User: How does this starting nanobody sit on its target, a thioesterase from Rhodobacterales?
Target: MRTYVQTWHCDEMGHMNVRHYLGMFDDAAFVLIAMIGHVTDDTYGWADVQHTLRYLQETPRGTAIVVTSELVKLGGKSMTVLHRMTDAATGDVLAEAETVTVYFDLKARKAAPIPDHFREALQAL
Starting nanobody: QVQLVETGGGLVQPGGSLRLSCTASGFTFSEKPMTWYRQAPGKQRELVAVIAPGSGITNYTDSVRGRFTISRDNTKNMVYLQMNSLKPEDTAVYYCNVGGSNSWGQGTQVTVSS

Modelled complex:
């Protein structure tokens, strides 16, 4: 997954503000969930329950970045994904996010078993 | 209510290019991921490309990666699919969609044939 650091991402020193790292990792999670075939509706969703973020290098304005997502663990009701942001030109790791996300019954307001078709799609990554 | 209108399909020779457009309404476009799907005759609808609402991070199914480019214009509520190096297996009706919803437009036919 590729994007560019825009002016509105940056602080007054021309580096990406830390709030936008999480925003980009959240976007990468949306993309992952779409790629496994999740249909957004009123009955089930995916809810992030934990983020662990590491900020390894400053990201200047105009940097081409790549975000990769790797399945670390697949539980009965949850998944753990490592998102990694790299500089597309140098390959340097700029930031990482390890995210724990649960499959969530929106009506019952609790975690639910991940359906088999999503489990299969996640394992095929 | 969600409305999606796809345009830009047509007949093209292998190796050719097309640009698809989708006009979206009935939801807060800037807050939603947008997707392109395609459906060939006798096959299930399959995901082609996705674009996130904020950063514009994209992903593609492997068969189109490097050939197709999804983009969006939040000021016009439009999503696009630039299709290059088209192959006969790209022949399908193409649909845009909001976040994998169950609301569909009529789609636009892409035919790649010599």
């Amino acid at each position: 997954m590729r994007t560019y650091v825009q002016t509105w991402h940056c602080d007054e020193m021309g580096h990406m503000n830390v709030r936008h790292y999480l925003g980009m990792f959240d976007d990468a999670a949306f993309v992952l969930i779409a790629m496994i075939g999740h249909v957004t509706d009123d009955t089930y969703g995916w809810a992030d329950v934990q983020h662990t973020l590491r900020y390894l290098q400053e990201t200047p304005r105009g940097t081409a970045i790549v975000v990769t997502s790797e399945l670390v663990k697949l539980g009965g009701k949850s998944m753990t994904v490592l998102h990694r942001m790299t500089d597309a030109a140098t390959g340097d790791v700029l930031a990482e996010a390890e995210t724990v996300t649960v499959y969530f019954d929106l009506k019952a307001r609790k975690a639910a078993p991940i359906p088999d078709h999503f489990r299969e799609a996640l394992q095929a990554l | 209510q969600v409305q999606l209108v796809e345009t830009g399909g047509g007949l093209v020779q292998p190796g050719g290019s097309l640009r698809l457009s989708c006009t979206a309404s009935g939801f807060t476009f800037s807050e939603k991921p947008m997707t392109w799907y395609r459906q060939a005759p006798g096959k299930q609808r399959e995901l082609v490309a996705v674009i996130a609402p904020g950063s514009g991070i994209t992903n593609y199914t492997d068969s189109v990666r490097g050939r197709f480019t999804i983009s969006r214009d939040n000021t016009k509520n439009m999503v696009y699919l630039q299709m290059n190096s088209l192959k006969p297996e790209d022949t399908a009706v193409y649909y845009c969609n909001v976040g994998g919803s169950n609301s569909w437009g009529q789609g636009t036919q892409v035919t790649v044939s010599s």

Expert: Mostly through CDR2. Numbering each chain sequentially, binder Ser55 hydrogen-bonds to target Thr3 and Asp27, while Ala52 rests against Asp27. Binder Ile57 meets target Met1, Thr3, Met24 and Val67. Val50, Asn59 and framework Leu47 together cover the target's helical Val31, Ala34 and Met35. All structures and binding effects here are computed by a prediction model, not measured.

User: What do the binder mutations p.Ser55Phe and p.Ser101Arg do?

Expert: The predicted effect is neutral, so the start remains the reference. Phe55 loses the side-chain hydrogen bond to target Asp27 but keeps its backbone bonds and packs against His20, Gly23 and Met24, perhaps compensating. Position 101, in CDR3, stays peripheral.

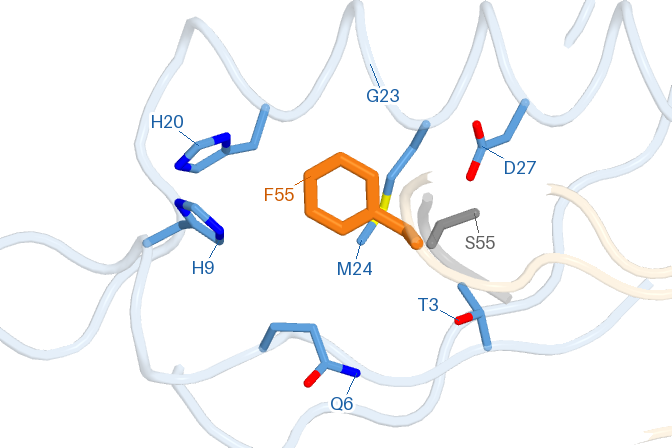
p.Ser55Phe near target His20, Met24 and Asp27, with the old side chain gray, the new one orange and target residues blue. In every panel, a dashed line is a polar contact in that particular model; the text goes by what most predictions agree on, which may be fewer bonds.

User: What about p.Gly54Ser, p.Ile57Gln, p.Gly99Asn and p.Ser101Thr?

Expert: Again the predicted effect is neutral, and the reference stands. Ser54, Gln57 and Asn99 hydrogen-bond to target Asp27, the Met24 backbone and Thr40, respectively. These bonds may merely replace ones to water.

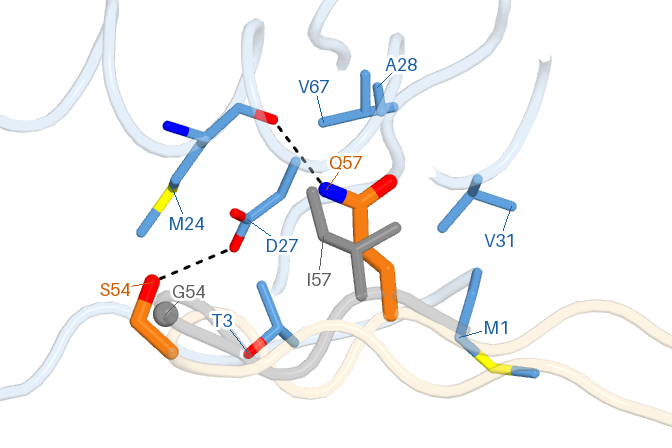
p.Ile57Gln and p.Gly54Ser with target Met24, Asp27 and Ala28.

User: And p.Pro33Phe, p.Gly54Arg, p.Thr58Ser and p.Asn102Ser?

Expert: This candidate has a positive predicted effect and becomes the reference. In CDR1, Pro33 only grazes target Phe30, whereas Phe33 packs against Asp27, Phe30 and Val31. Arg54 brushes target Trp8, and neither new serine makes lasting contact. Covering the greasy helix face plausibly helps, though no mutation is isolated.

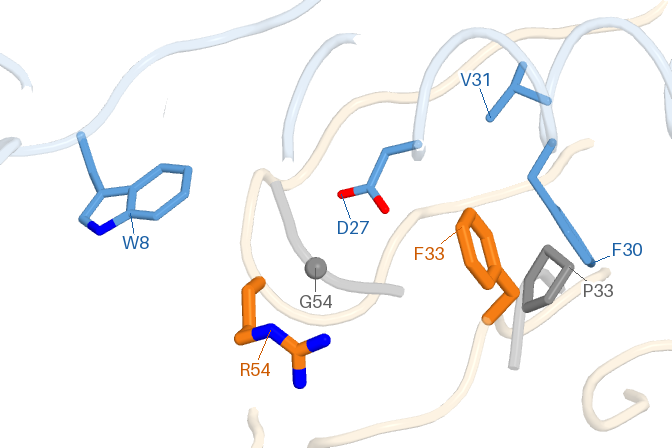
p.Pro33Phe and p.Gly54Arg with target Trp8, Asp27, Phe30 and Val31.

User: How do p.Phe33Leu, p.Arg54Asp, p.Gly56Glu and p.Asn59Arg fare?

Expert: Their predicted effect is strongly negative, with no reliable binding pose. Two new acids near target Asp27 could be repelled, or Arg59 could fit poorly where Asn59 meets target Val31 and Met35.

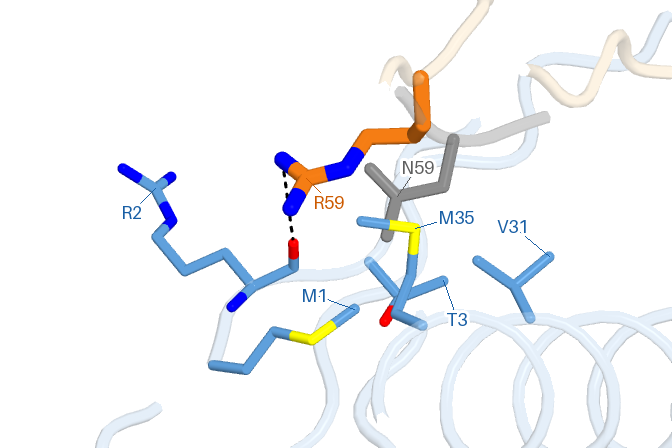
p.Asn59Arg near target Met1, Val31 and Met35.

User: What does p.Ser55Val do alone?

Expert: It has a large negative predicted effect, and the model cannot place the binder confidently. Valine lacks the hydroxyl that bonds to target Asp27. Since Phe55 is tolerated in an earlier background, valine's branching near the backbone may also matter.

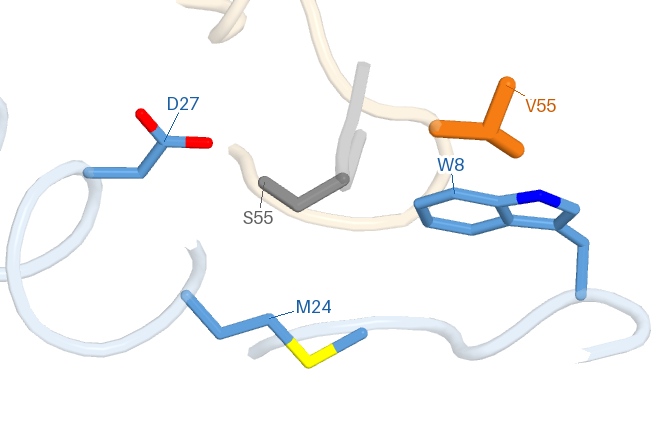
p.Ser55Val laid onto the earlier design's pose, with target Trp8, Met24 and Asp27.

User: And p.Asn59Tyr?

Expert: The predicted effect is sharply negative, leaving no trustworthy pose. Asn59 lies against target Val31 and Met35, where an aromatic ring probably lacks room.

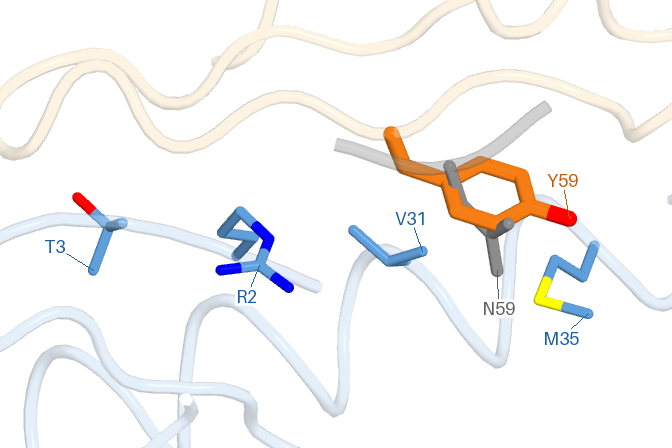
p.Asn59Tyr beside target Val31 and Met35.

User: What happens with p.Phe33Met, p.Ser55Leu, p.Gly56Leu and p.Ile57Val?

Expert: Together they give a strongly negative predicted effect. The binder shifts: Met33 no longer reaches target Asp27, Leu55 forfeits the hydrogen bond to it, and Val57 touches Met1 instead of Met24. New contacts elsewhere apparently cannot make up for this.

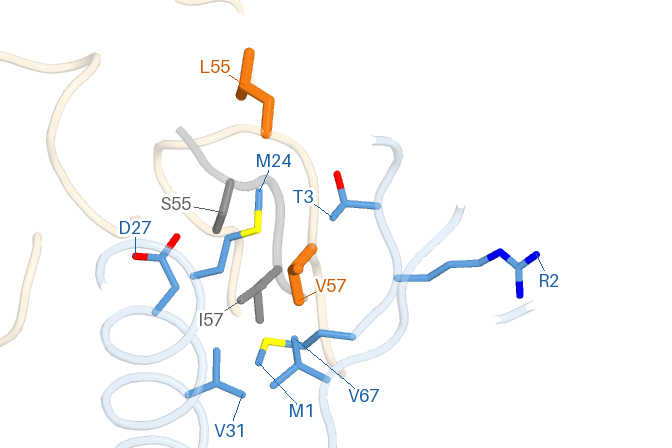
p.Ile57Val and p.Ser55Leu with target Met1, Met24 and Asp27.

User: How about p.Phe33Leu with p.Ser58Thr?

Expert: Here the predicted effect is neutral, so the reference keeps Phe33 and Ser58. Leu33 retains target Phe30 and Val31 and trades Asp27 for Ala34, while Thr58 makes no lasting contact. The patch seems to accept a nonaromatic hydrophobe.

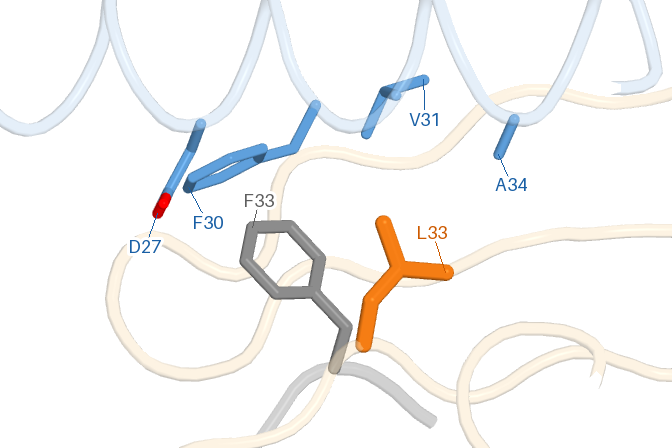
p.Phe33Leu with target Asp27, Phe30, Val31 and Ala34.

User: What does p.Gly100Val do?

Expert: Its predicted effect is positive, and Val100 joins the reference. Glycine at this CDR3 position merely skims the target loop. Valine packs against target Ala34, His38 and Val39, and forms a backbone-to-backbone hydrogen bond with Thr40. It probably both fills a gap and steadies CDR3.

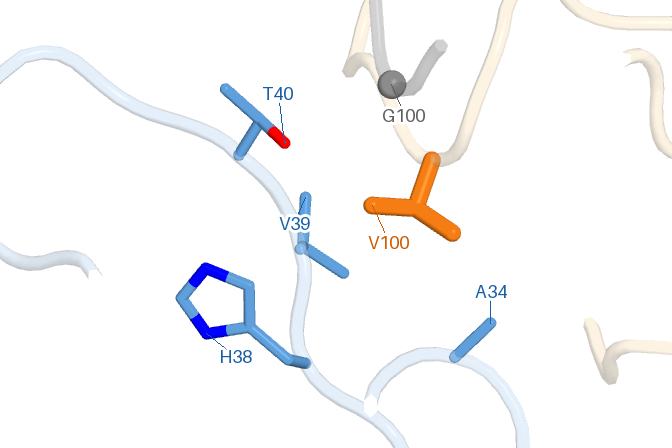
p.Gly100Val with target Ala34, His38, Val39 and Thr40.

User: And p.Val50Met, p.Ile57Gln, p.Asn59Leu and p.Ser102Leu?

Expert: The combination's predicted effect is heavily negative, with no dependable pose. Val50 and Asn59 both rest on target Val31, so larger replacements may crowd it. Gln57 is tolerated in an earlier candidate, but the cause remains unresolved.

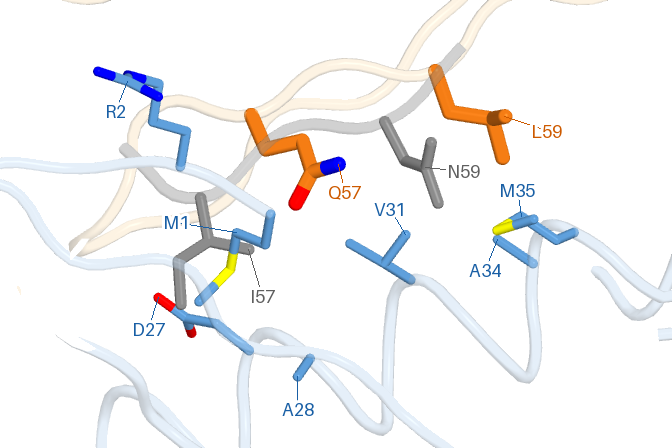
p.Ile57Gln and p.Asn59Leu near target Met1, Val31 and Met35.

User: What about p.Gly56Leu and p.Ile57Met?

Expert: The predicted effect is positive, making this the reference. Met57 keeps isoleucine's contacts with target Met1, Thr3 and Met24 and adds Asp27, Ala28 and Val67, suggesting that a flexible chain reaches further between strand and helix. Leu56 touches only lightly, while binder Ser58 gains a backbone hydrogen bond with target Arg2. The two mutations share the credit.

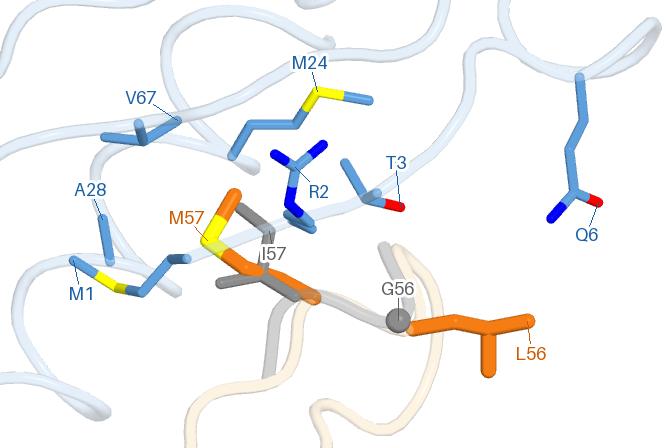
p.Ile57Met and p.Gly56Leu with target Met1, Thr3, Met24, Ala28 and Val67.

User: How do p.Ala52Leu, p.Leu56Gly, p.Ser58Thr and p.Val100Tyr fare?

Expert: They have a large negative predicted effect, and no credible pose emerges. Ala52 already meets target Asp27 and Val100 meets the loop around His38, so extra bulk at either could push the partners apart.

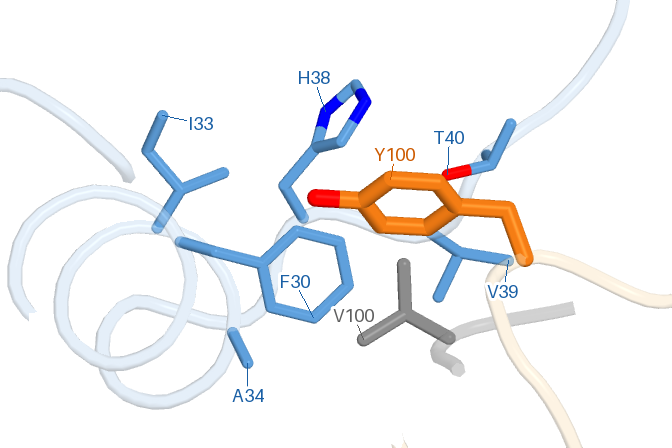
p.Val100Tyr laid onto the earlier design's pose, near target Ala34, His38 and Thr40.

User: What about the reversions p.Met57Ile and p.Val100Gly?

Expert: The predicted effect is strongly negative. Ile57 loses target Asp27, Ala28 and Val67, while Gly100 gives up the loop packing and the bond to Thr40. This supports the value of Met57 and Val100 as a pair.

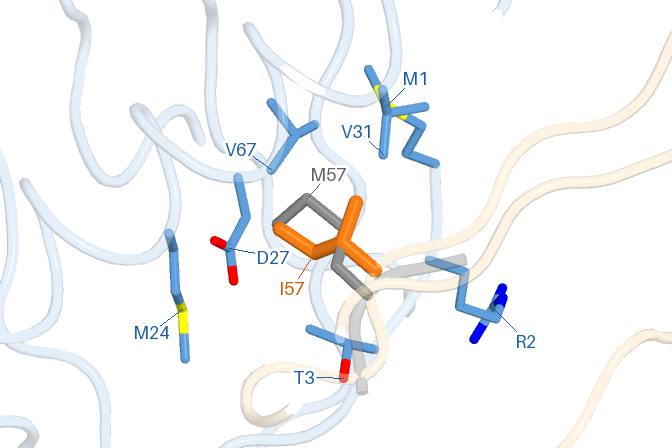
p.Met57Ile with target Met1, Met24, Asp27 and Val67.

User: And p.Phe33Tyr, p.Met57His, p.Val100Phe and p.Ser102Gln?

Expert: This set's predicted effect is steeply negative. Tyr33 and His57 both hydrogen-bond to target Asp27, and Phe100 and Gln102 find new packing. However, His57 loses target Met1, Thr3, Ala28 and Val67, and CDR2's backbone bonds to Arg2 and Thr3 disappear. Losing that strand likely outweighs the gains.

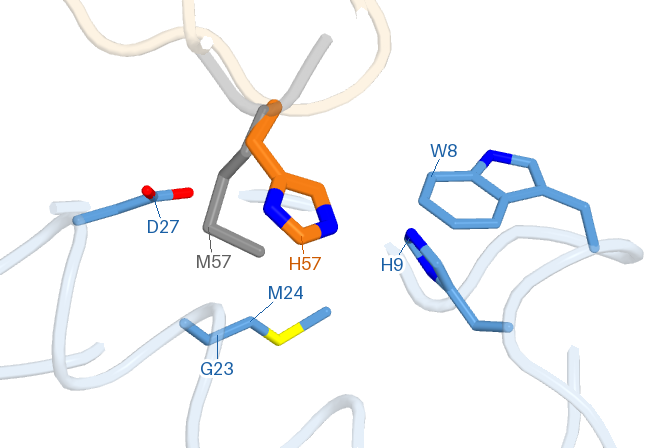
p.Met57His, with the old binder laid onto the new pose, near target Met24 and Asp27.

User: What do p.Arg54Ser and p.Ser58Trp do?

Expert: Their predicted effect is negative by a wide margin. Ser54 lacks arginine's packing on target Trp8, and Trp58 grazes Tyr4 without the backbone bond to Arg2. Binder Ser55 also loses its bonds to target Thr3 and Asp27. Ser54 is tolerated earlier, so tryptophan's bulk is the likelier cause.

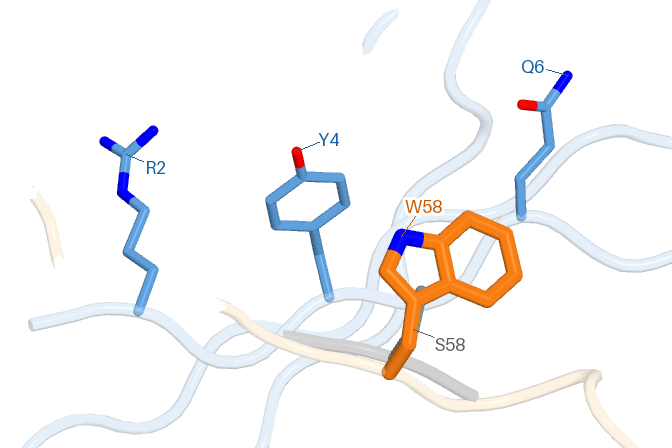
p.Ser58Trp near target Arg2, Tyr4 and Gln6.

User: And p.Ala52Met, p.Leu56Gly, p.Ser58Thr and p.Val100Trp?

Expert: A large negative effect is predicted. Met52 spreads onto target Phe30 and Val31 while binder Phe33 loses Asp27 and Phe30, suggesting competition for space. Trp100 still packs but loses the backbone bond to target Thr40, as Thr58 does with Arg2.

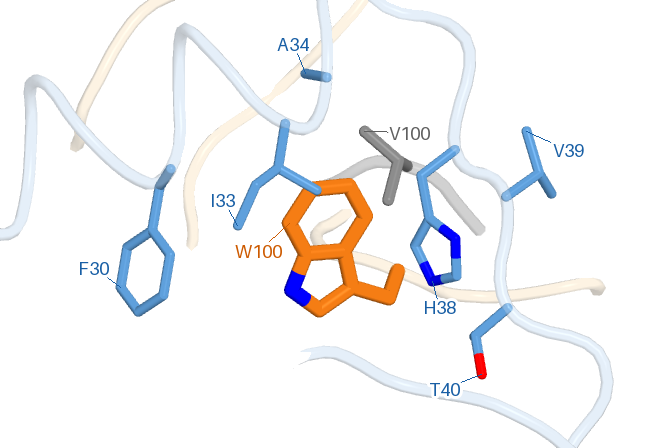
p.Val100Trp with target Ile33, Ala34, His38 and Thr40.

User: Which design comes out best?

Expert: The reference carrying p.Pro33Phe, p.Gly54Arg, p.Gly56Leu, p.Ile57Met, p.Thr58Ser, p.Gly100Val and p.Asn102Ser. It is predicted to bind far better than the start, with a confidently modelled interface.
Its sequence: QVQLVETGGGLVQPGGSLRLSCTASGFTFSEKFMTWYRQAPGKQRELVAVIAPRSLMSNYTDSVRGRFTISRDNTKNMVYLQMNSLKPEDTAVYYCNVGVSSSWGQGTQVTVSS

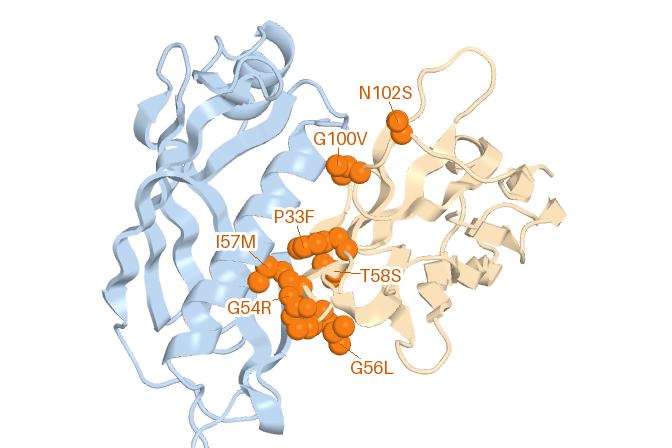
The whole final complex, with the target pale blue, the binder pale orange and side chains differing from the start as orange spheres.

User: So what does this target want from a binder?

Expert: The predictions favor hydrophobic cover for its helix, with hydrogen bonds anchoring either side. At binder position 33, phenylalanine or leucine suits target Phe30, while Leu47, Val50 and Asn59 cover Val31, Ala34 and Met35. Position 57 favors a flexible methionine reaching target Met24, Ala28 and Val67, and position 100 a compact valine backbone-bonded to Thr40. Small serines at 55 and 58 support bonds to target Arg2, Thr3 and Asp27, with binder Arg54 resting on Trp8.

The predictions disfavor valine at 55 and tyrosine at 59. On evidence from combined mutations only, they also discourage bulk at 50, 52 and 58, aromatics at 100, and acids near target Asp27. Extra contacts seem not to pay when they cost those anchoring backbone bonds.